The target was the transcriptional repressor NrdR from Spirochaetota.

Target sequence: MRCPRCSGLDDKVIESRSLAAGESIRRRRQCLHCGYRFTSYERIEEKQLMVIKSNGRREPFDRSKVQRGIQRAVEKRPIGQSTVDLVISEIEDEAAMKGLPDHEIPAREIGEMILSQLYRIDRVAYIRFASVYRNFSTVEEFVNEIETISEGKQGRNESQREKEPEDRQYELYEDMSSIAAEGLEPPTERI

Starting binder sequence: MSKKEKIKKLFKKYAKLLKLYNQAGNAWHEYKRTGSKEALRRLKETEKEADDLGWELGILKKAYTSEEQDEVLEALMALAAGKSPKKAIKKR

This is the structural model for those sequences.
Amino acid sequence: MRCPRCSGLDDKVIESRSLAAGESIRRRRQCLHCGYRFTSYERIEEKQLMVIKSNGRREPFDRSKVQRGIQRAVEKRPIGQSTVDLVISEIEDEAAMKGLPDHEIPAREIGEMILSQLYRIDRVAYIRFASVYRNFSTVEEFVNEIETISEGKQGRNESQREKEPEDRQYELYEDMSSIAAEGLEPPTERI
Amino acid sequence: MSKKEKIKKLFKKYAKLLKLYNQAGNAWHEYKRTGSKEALRRLKETEKEADDLGWELGILKKAYTSEEQDEVLEALMALAAGKSPKKAIKKR
């Protein structure tokens, strides 16, 4: 390893200790050129999960995007932080598994995982987040139809001309942190 | 209240919630695109109304079984996707 004092590349390990239950090794090293003692750490490299965006580009999976998005979705909902932490961990694990063997996963699949978890823990949070994910432009017509349904009448139904929305669901992972980071209305906290 | 009217009541509430959050999403996208203070005001007002309805729904749904709630939501999401709600309900 390069000596921080003289830049020499020749050293010896004089001590090794396992840290964090063997997850890393701390090594004490001595430069063979100048005798300077320094410390290095080593750990097993984890393969980075890559997210395939809707445009075909890849970016590293970012746990914090999922965390911020879920926090926003459950804001003002009766959902404990321990539940949120478990959901984030489950999504991370599922994404890693579905990314095998290539360590890559389409962004859409992460979005579907998030929606599935929100549906399980709080159906209101599910709807809140789904509305960003999908354009429900026909909802007003649907609500009006419900108001007339008690009479057995059928309202006009022109939703057949509705194209699939630009399919925001393919962008959910990419847009999630933008929505959460903007925090357009942070929670009002009271004592 | 008949079972049909009971289910219809829950369905209307969730449908309104979906409508409100969709309107909030539209206002948010407009604000991001234009910086419009009017869009920001609509977002805050609409999201507040949706959040209040969500708390109301948290209370109301206690009078419904889990199966009834799932049936309502599956039908709502099928309709929102342009699919037949009767097929979604039958699937249950």

All structures and changes in binding were predicted computationally rather than measured in the laboratory.

Compared with the starting design, the mutant carrying K19V showed a loss of predicted affinity. In helix 1 of the binder, K19 had rested against target V139 and E140. Valine is shorter and uncharged, but the mutant could not be placed reliably, so the cause remained uncertain.

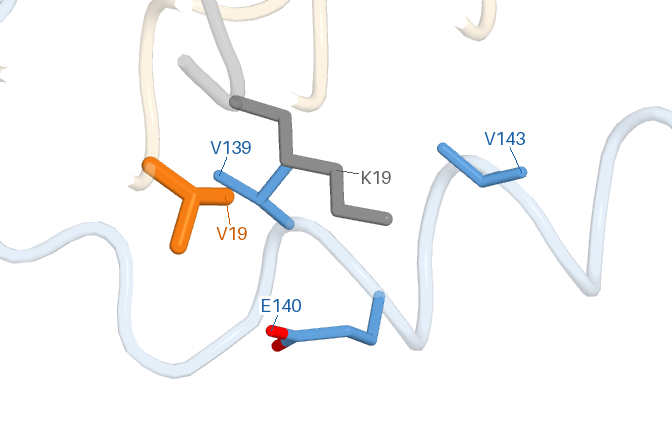
K19V near target V139, E140 and V143, with the old side chain gray, the new one orange and target residues blue. Each close-up shows one of several predicted models, with close polar atoms joined by dashes; the discussion ignores those that don't recur across predictions.

With K32L and K44I, predicted affinity fell sharply. Binder K32, in helix 1, had hydrogen-bonded to target S178, while K44, in helix 2, had grazed target E185. Neither aliphatic side chain can form a hydrogen bond, although the loss could not be assigned to either mutation and no dependable complex emerged.

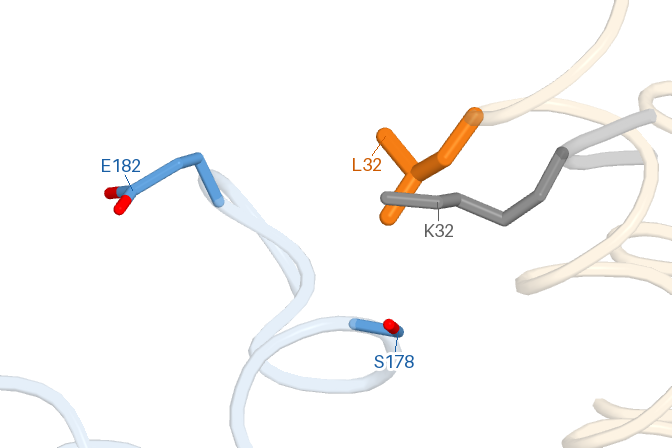
K32L beside target S178 and E182.

Introducing D70I, L73F and M77E into helix 3 made the binder a looser predicted partner. Its D70 had formed a hydrogen bond to target Y119 and a salt bridge with R123. Binder L73 had packed against target Y119, R123 and I127, and M77 against target Y126 and F136. The mutant's placement was uncertain, but the lost charge pair, the added bulk or a charge among aromatic rings could each have contributed.

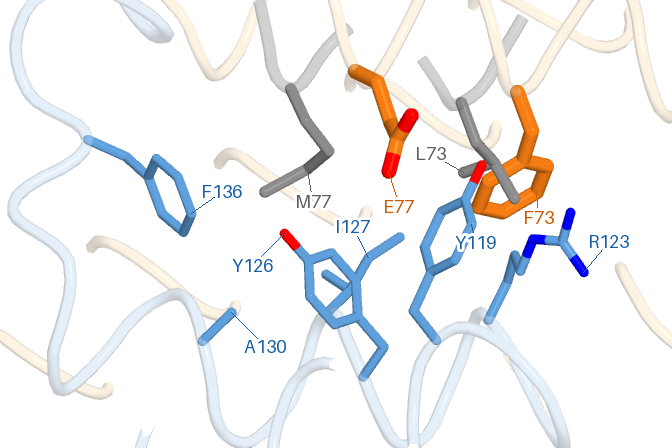
L73F and M77E among target Y119, R123, Y126, I127 and F136.

Relative to the starting design, the L76V mutant gained predicted affinity and became the best design so far. Binder L76, in helix 3, had packed against target F142, which valine scarcely reached. Binder D70 gained packing against target Y119, while helix 1 lost some contact with target E140 and I127. These changes did not readily explain the gain.

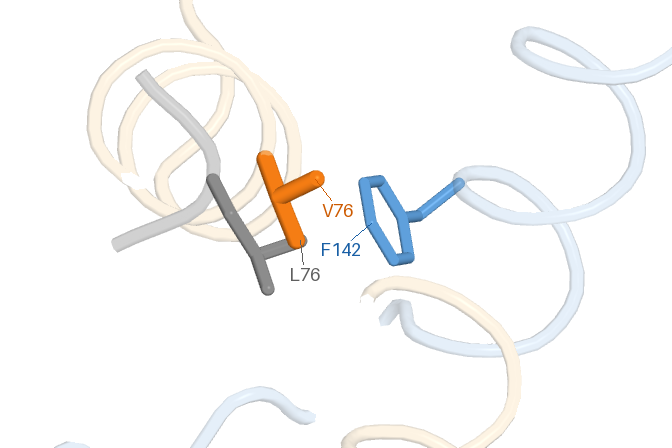
L76V beside target F142.

With F11V and Q69R added, modelled affinity dropped steeply, leaving no credible binding mode. Binder F11, in helix 1, had lain against target I146, and Q69, in helix 3, against target R123. Valine may have been too short, or the new arginine may have disturbed the contact with R123.

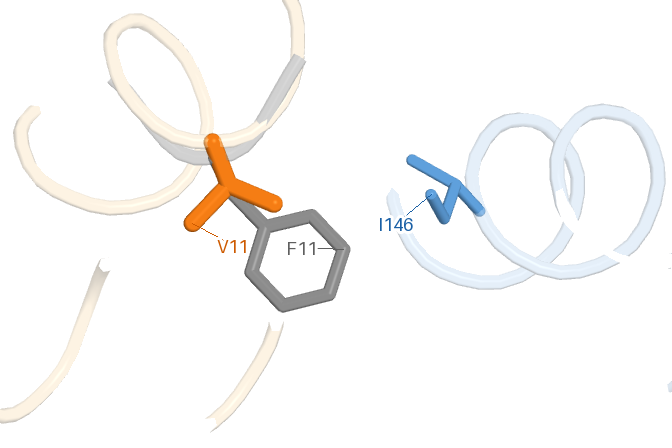
F11V near target I146, with the mutant laid onto the earlier design's pose.

Combining Y31I, E47D and V76W produced a much looser predicted partner that could not be positioned with confidence. Binder Y31 had contacted target P187, E47 had formed salt bridges with target R72 and R128, and V76 had brushed target F142. The effects of removing a ring, shortening an acid and inserting a bulky indole were not separable.

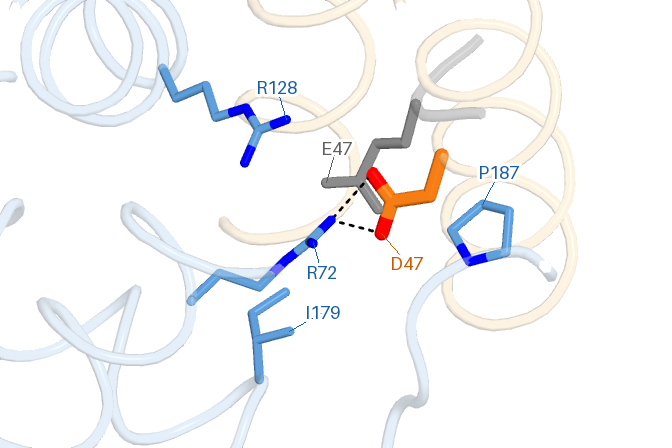
E47D with target R72, R128, I179 and P187.

Against the best design so far, the K12F mutant showed essentially no change in predicted affinity and was not retained. Binder K12, in helix 1, had only skimmed target I146 and S150, whereas phenylalanine packed against I146 and E147. The binder also shifted and its Y31 left target P187, possibly offsetting the new packing.

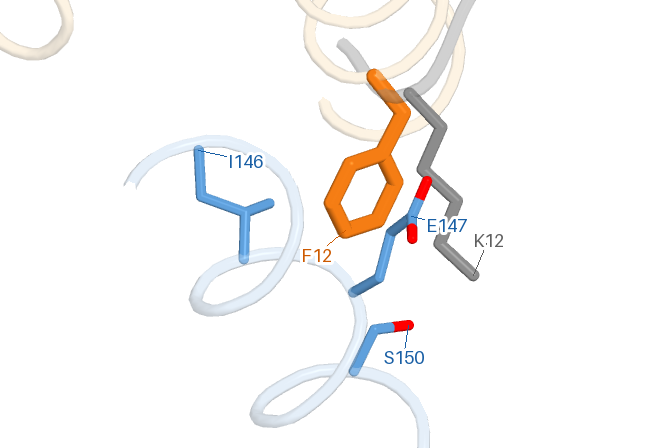
K12F beside target I146, E147 and S150.

With E47M, S66D and A81F, computed affinity fell. Binder M47 could not keep the salt bridges to target R72 and R128, and D66 lost the serine's hydrogen bond to target R123. Binder F81 reached target R134 in a shifted complex, but this apparently did not compensate for the lost polar interactions.

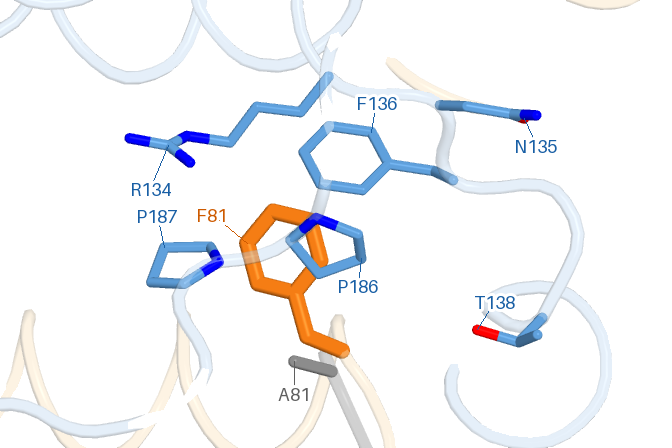
A81F near target R134, N135 and F136, with the old binder laid onto the new pose.

Engineering in Y21K and Q69E made the binder a far looser predicted partner, with no reliable placement. Binder Y21, in helix 1, had rested on target R128, and Q69 on target R123. Exchanging an aromatic ring for a positive charge beside an arginine may have been costly, although the glutamate could also have contributed.

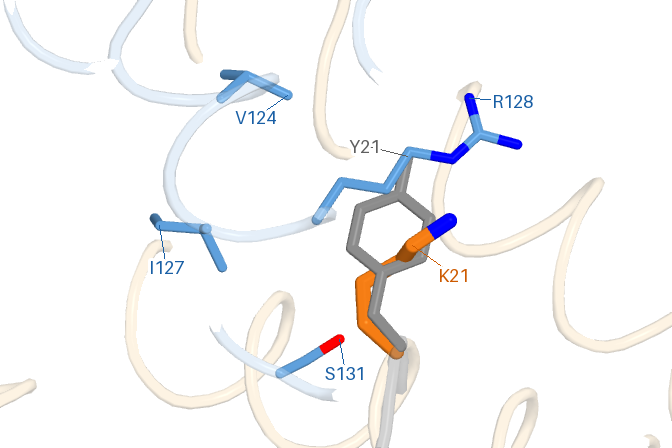
Y21K near target V124, I127, R128 and S131, with the mutant laid onto the earlier design's pose.

Compared with the best design so far, the mutant carrying F11L and K61Q gained predicted affinity, and both mutations were carried forward alongside L76V. Binder L11 preserved the packing against target I146, and Q61, in helix 2, lightly touched target R123, whereas lysine had made no stable contact. As the binder moved, its Y14 met target V124 and its Q69 hydrogen-bonded to target R123. Removing a positive charge near that arginine may have helped, though neither mutation was tested alone.

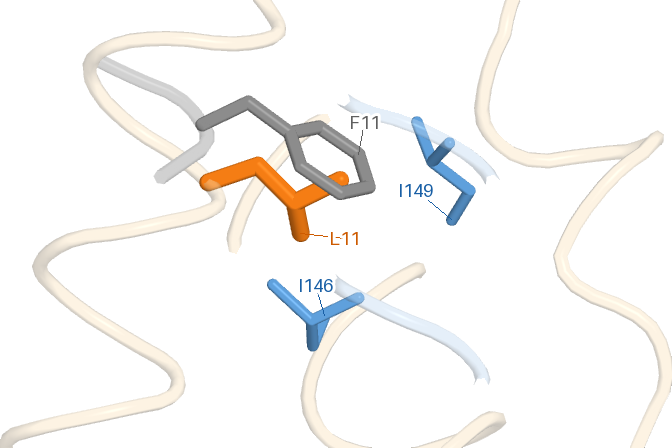
F11L beside target I146 and I149.

With K12F, K19V and V76L, predicted affinity rose, and all three were kept, restoring the original leucine at position 76. Binder F12 lay across target V143, I146 and E147, where lysine had made only glancing contacts. Binder V19 exchanged target V143 for E140 while keeping V139, which binder L76 also reached. In the shifted complex, binder L11 moved from target I146 to F142, and binder K16 formed a salt bridge with target E147. Since K19V alone had been unfavorable, K12F neutral and valine preferred at position 76, their effects appeared to depend on the surrounding sequence.

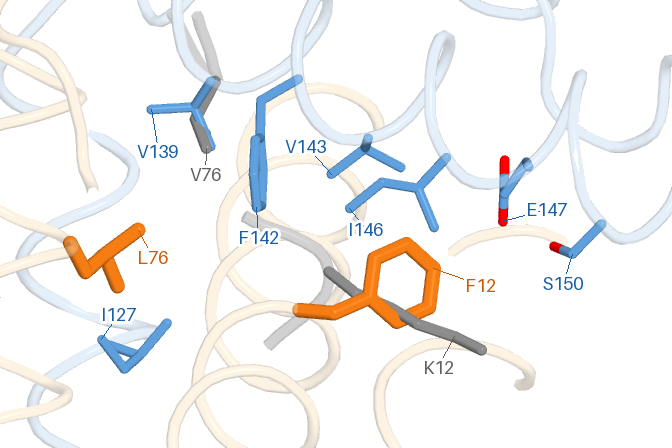
K12F and V76L among target V139, F142, V143, I146 and E147.

Introducing D51E into helix 2 made the binder a looser predicted partner. Aspartate and glutamate both packed against target K76 and formed a salt bridge with it, so the contacts did not explain the loss. The longer, more flexible side chain may have been costlier to hold in place.

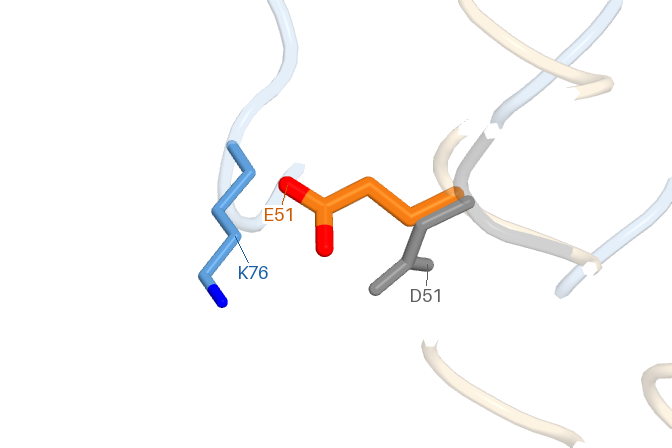
D51E beside target K76, with the old binder laid onto the new pose.

Relative to the best design so far, the mutant carrying F12K, L18Y and H29N in helix 1 lost modelled affinity. Binder K12 kept only target I146 from the phenylalanine's contacts. Binder L18 had sat among target I127, A130, S131, F136 and V139; tyrosine gave up A130 and F136 and hydrogen-bonded to the backbone of target R134. Neither residue at position 29 made lasting contact, so poorer hydrophobic packing at positions 12 and 18 seemed the likelier cause.

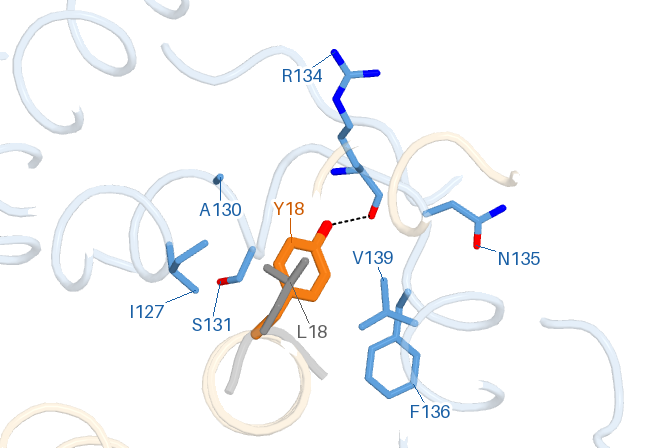
L18Y among target I127, A130, S131, R134, F136 and V139.

With D51N, predicted affinity fell steeply. The neutral amide could not maintain the salt bridge to target K76 and merely brushed K76 and R128. The binder shifted, losing packing against target V124, V139 and E147. Because asparagine is close to aspartate in size, and glutamate had cost less, the negative charge appeared to matter most here.

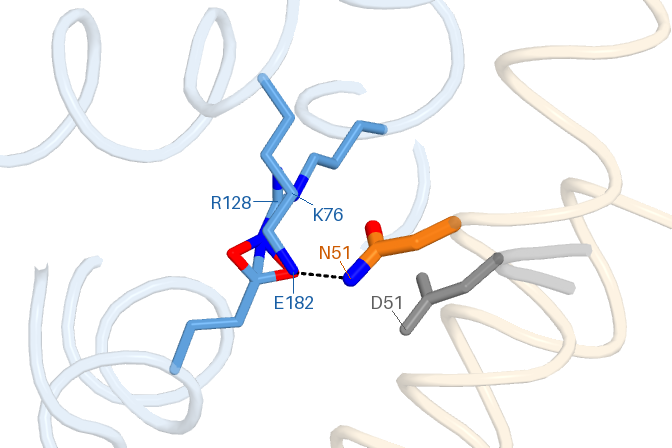
D51N near target K76, R128 and E182.

Adding V19Y and G54V gave a looser predicted partner. Binder Y19 kept contact with target E140 but lost V139. In helix 2, binder G54 had made a backbone hydrogen bond to target R77, whereas valine packed against target V124 instead. Either larger side chain could have displaced the binder, whose L76 also left target V139, and new hydrogen bonds from binder S66 to target R123 apparently did not compensate.

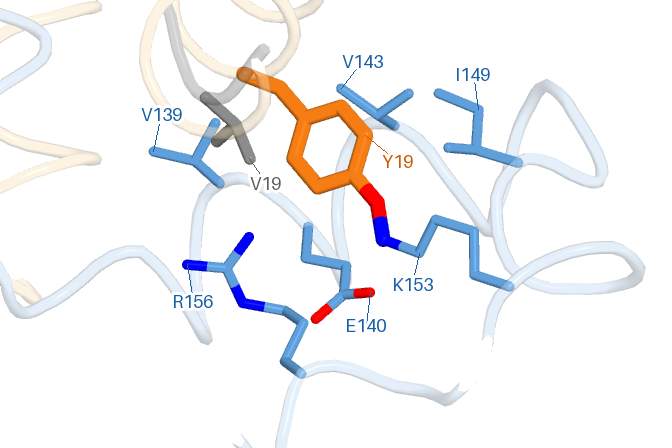
V19Y near target V139, E140 and V143.

Against the best design so far, the W55D mutant showed no appreciable change in computed affinity and was not kept. Binder W55, in helix 2, had hydrogen-bonded to the backbone of target K76 and rested on P78. In a shifted complex, aspartate formed a salt bridge with target R77, which may have roughly balanced the loss of the indole's contacts.

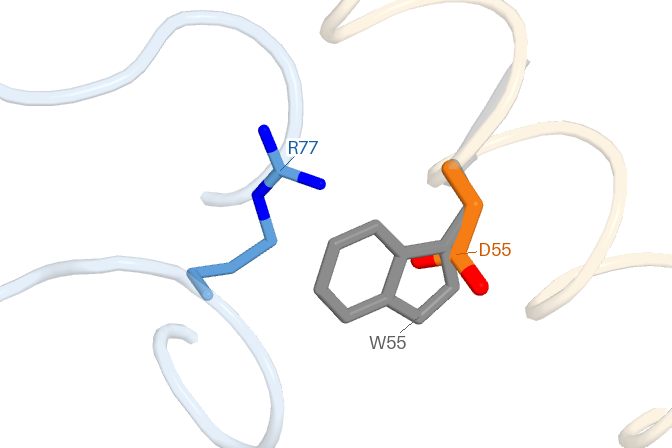
W55D beside target R77, with the old binder laid onto the new pose.

With L11A, Q69R and D70H, predicted affinity dropped sharply and no trustworthy complex was obtained. Binder L11 had packed against target F142, Q69 had hydrogen-bonded to target R123, and D70 had engaged both target Y119 and R123. Truncating the leucine and making the surroundings of R123 more positive were both plausible causes, but could not be distinguished.

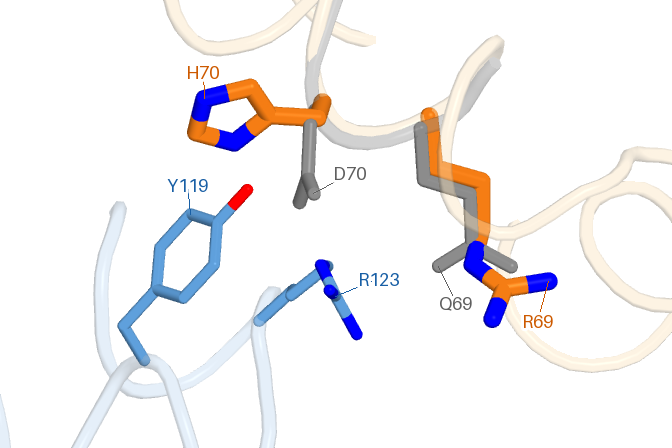
D70H and Q69R near target Y119 and R123, with the mutant laid onto the earlier design's pose.

Engineering M77K into helix 3 made the binder a looser predicted partner. Lysine still lay against target Y126, but the binder moved, losing the packing of its K16 against target E147 and of its L76 against target V139. A charged side chain may suit this aromatic site poorly, as the earlier mutant containing M77E had also suggested.

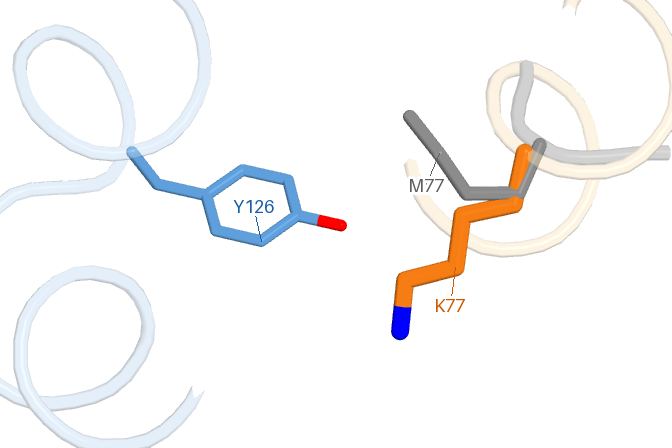
M77K beside target Y126, with the old binder laid onto the new pose.

The best design overall carried F11L, K12F, K19V and K61Q. Its predicted binding was far better than that of the starting design, and its interface was modelled with confidence.

Final binder sequence: MSKKEKIKKLLFKYAKLLVLYNQAGNAWHEYKRTGSKEALRRLKETEKEADDLGWELGILQKAYTSEEQDEVLEALMALAAGKSPKKAIKKR

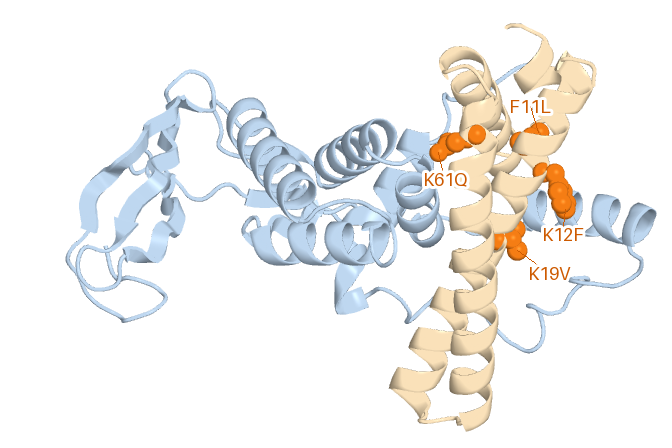
The whole final complex, with the target pale blue, the binder pale orange and the side chains that differ from the start as orange spheres.

Taken together, the predictions favored a binder that covered the hydrophobic surface around target I127, F136, V139, F142 and I146 with nonpolar side chains. Binder L11, F12, L18 and V19 supplied these from helix 1, and L73, L76 and L79 from helix 3, with an uncharged M77 against target Y126. The preferences at positions 12, 19 and 76 depended on context.

Around this core, the predictions favored acids facing the target's basic residues. The clearest case was binder D51 opposite target K76, where both charge and length appeared to matter. Binder E47 opposite target R128, and D70 with a neutral Q69 opposite target R123, were supported only by combined mutants, while position 55 accepted either tryptophan or aspartate. The changes to avoid were neutralizing or lengthening binder D51 and placing a charge at position 77, and, less certainly, shrinking position 11 below leucine, putting lysine at position 21 or adding bulk at positions 18, 19, 54, 73 and 76.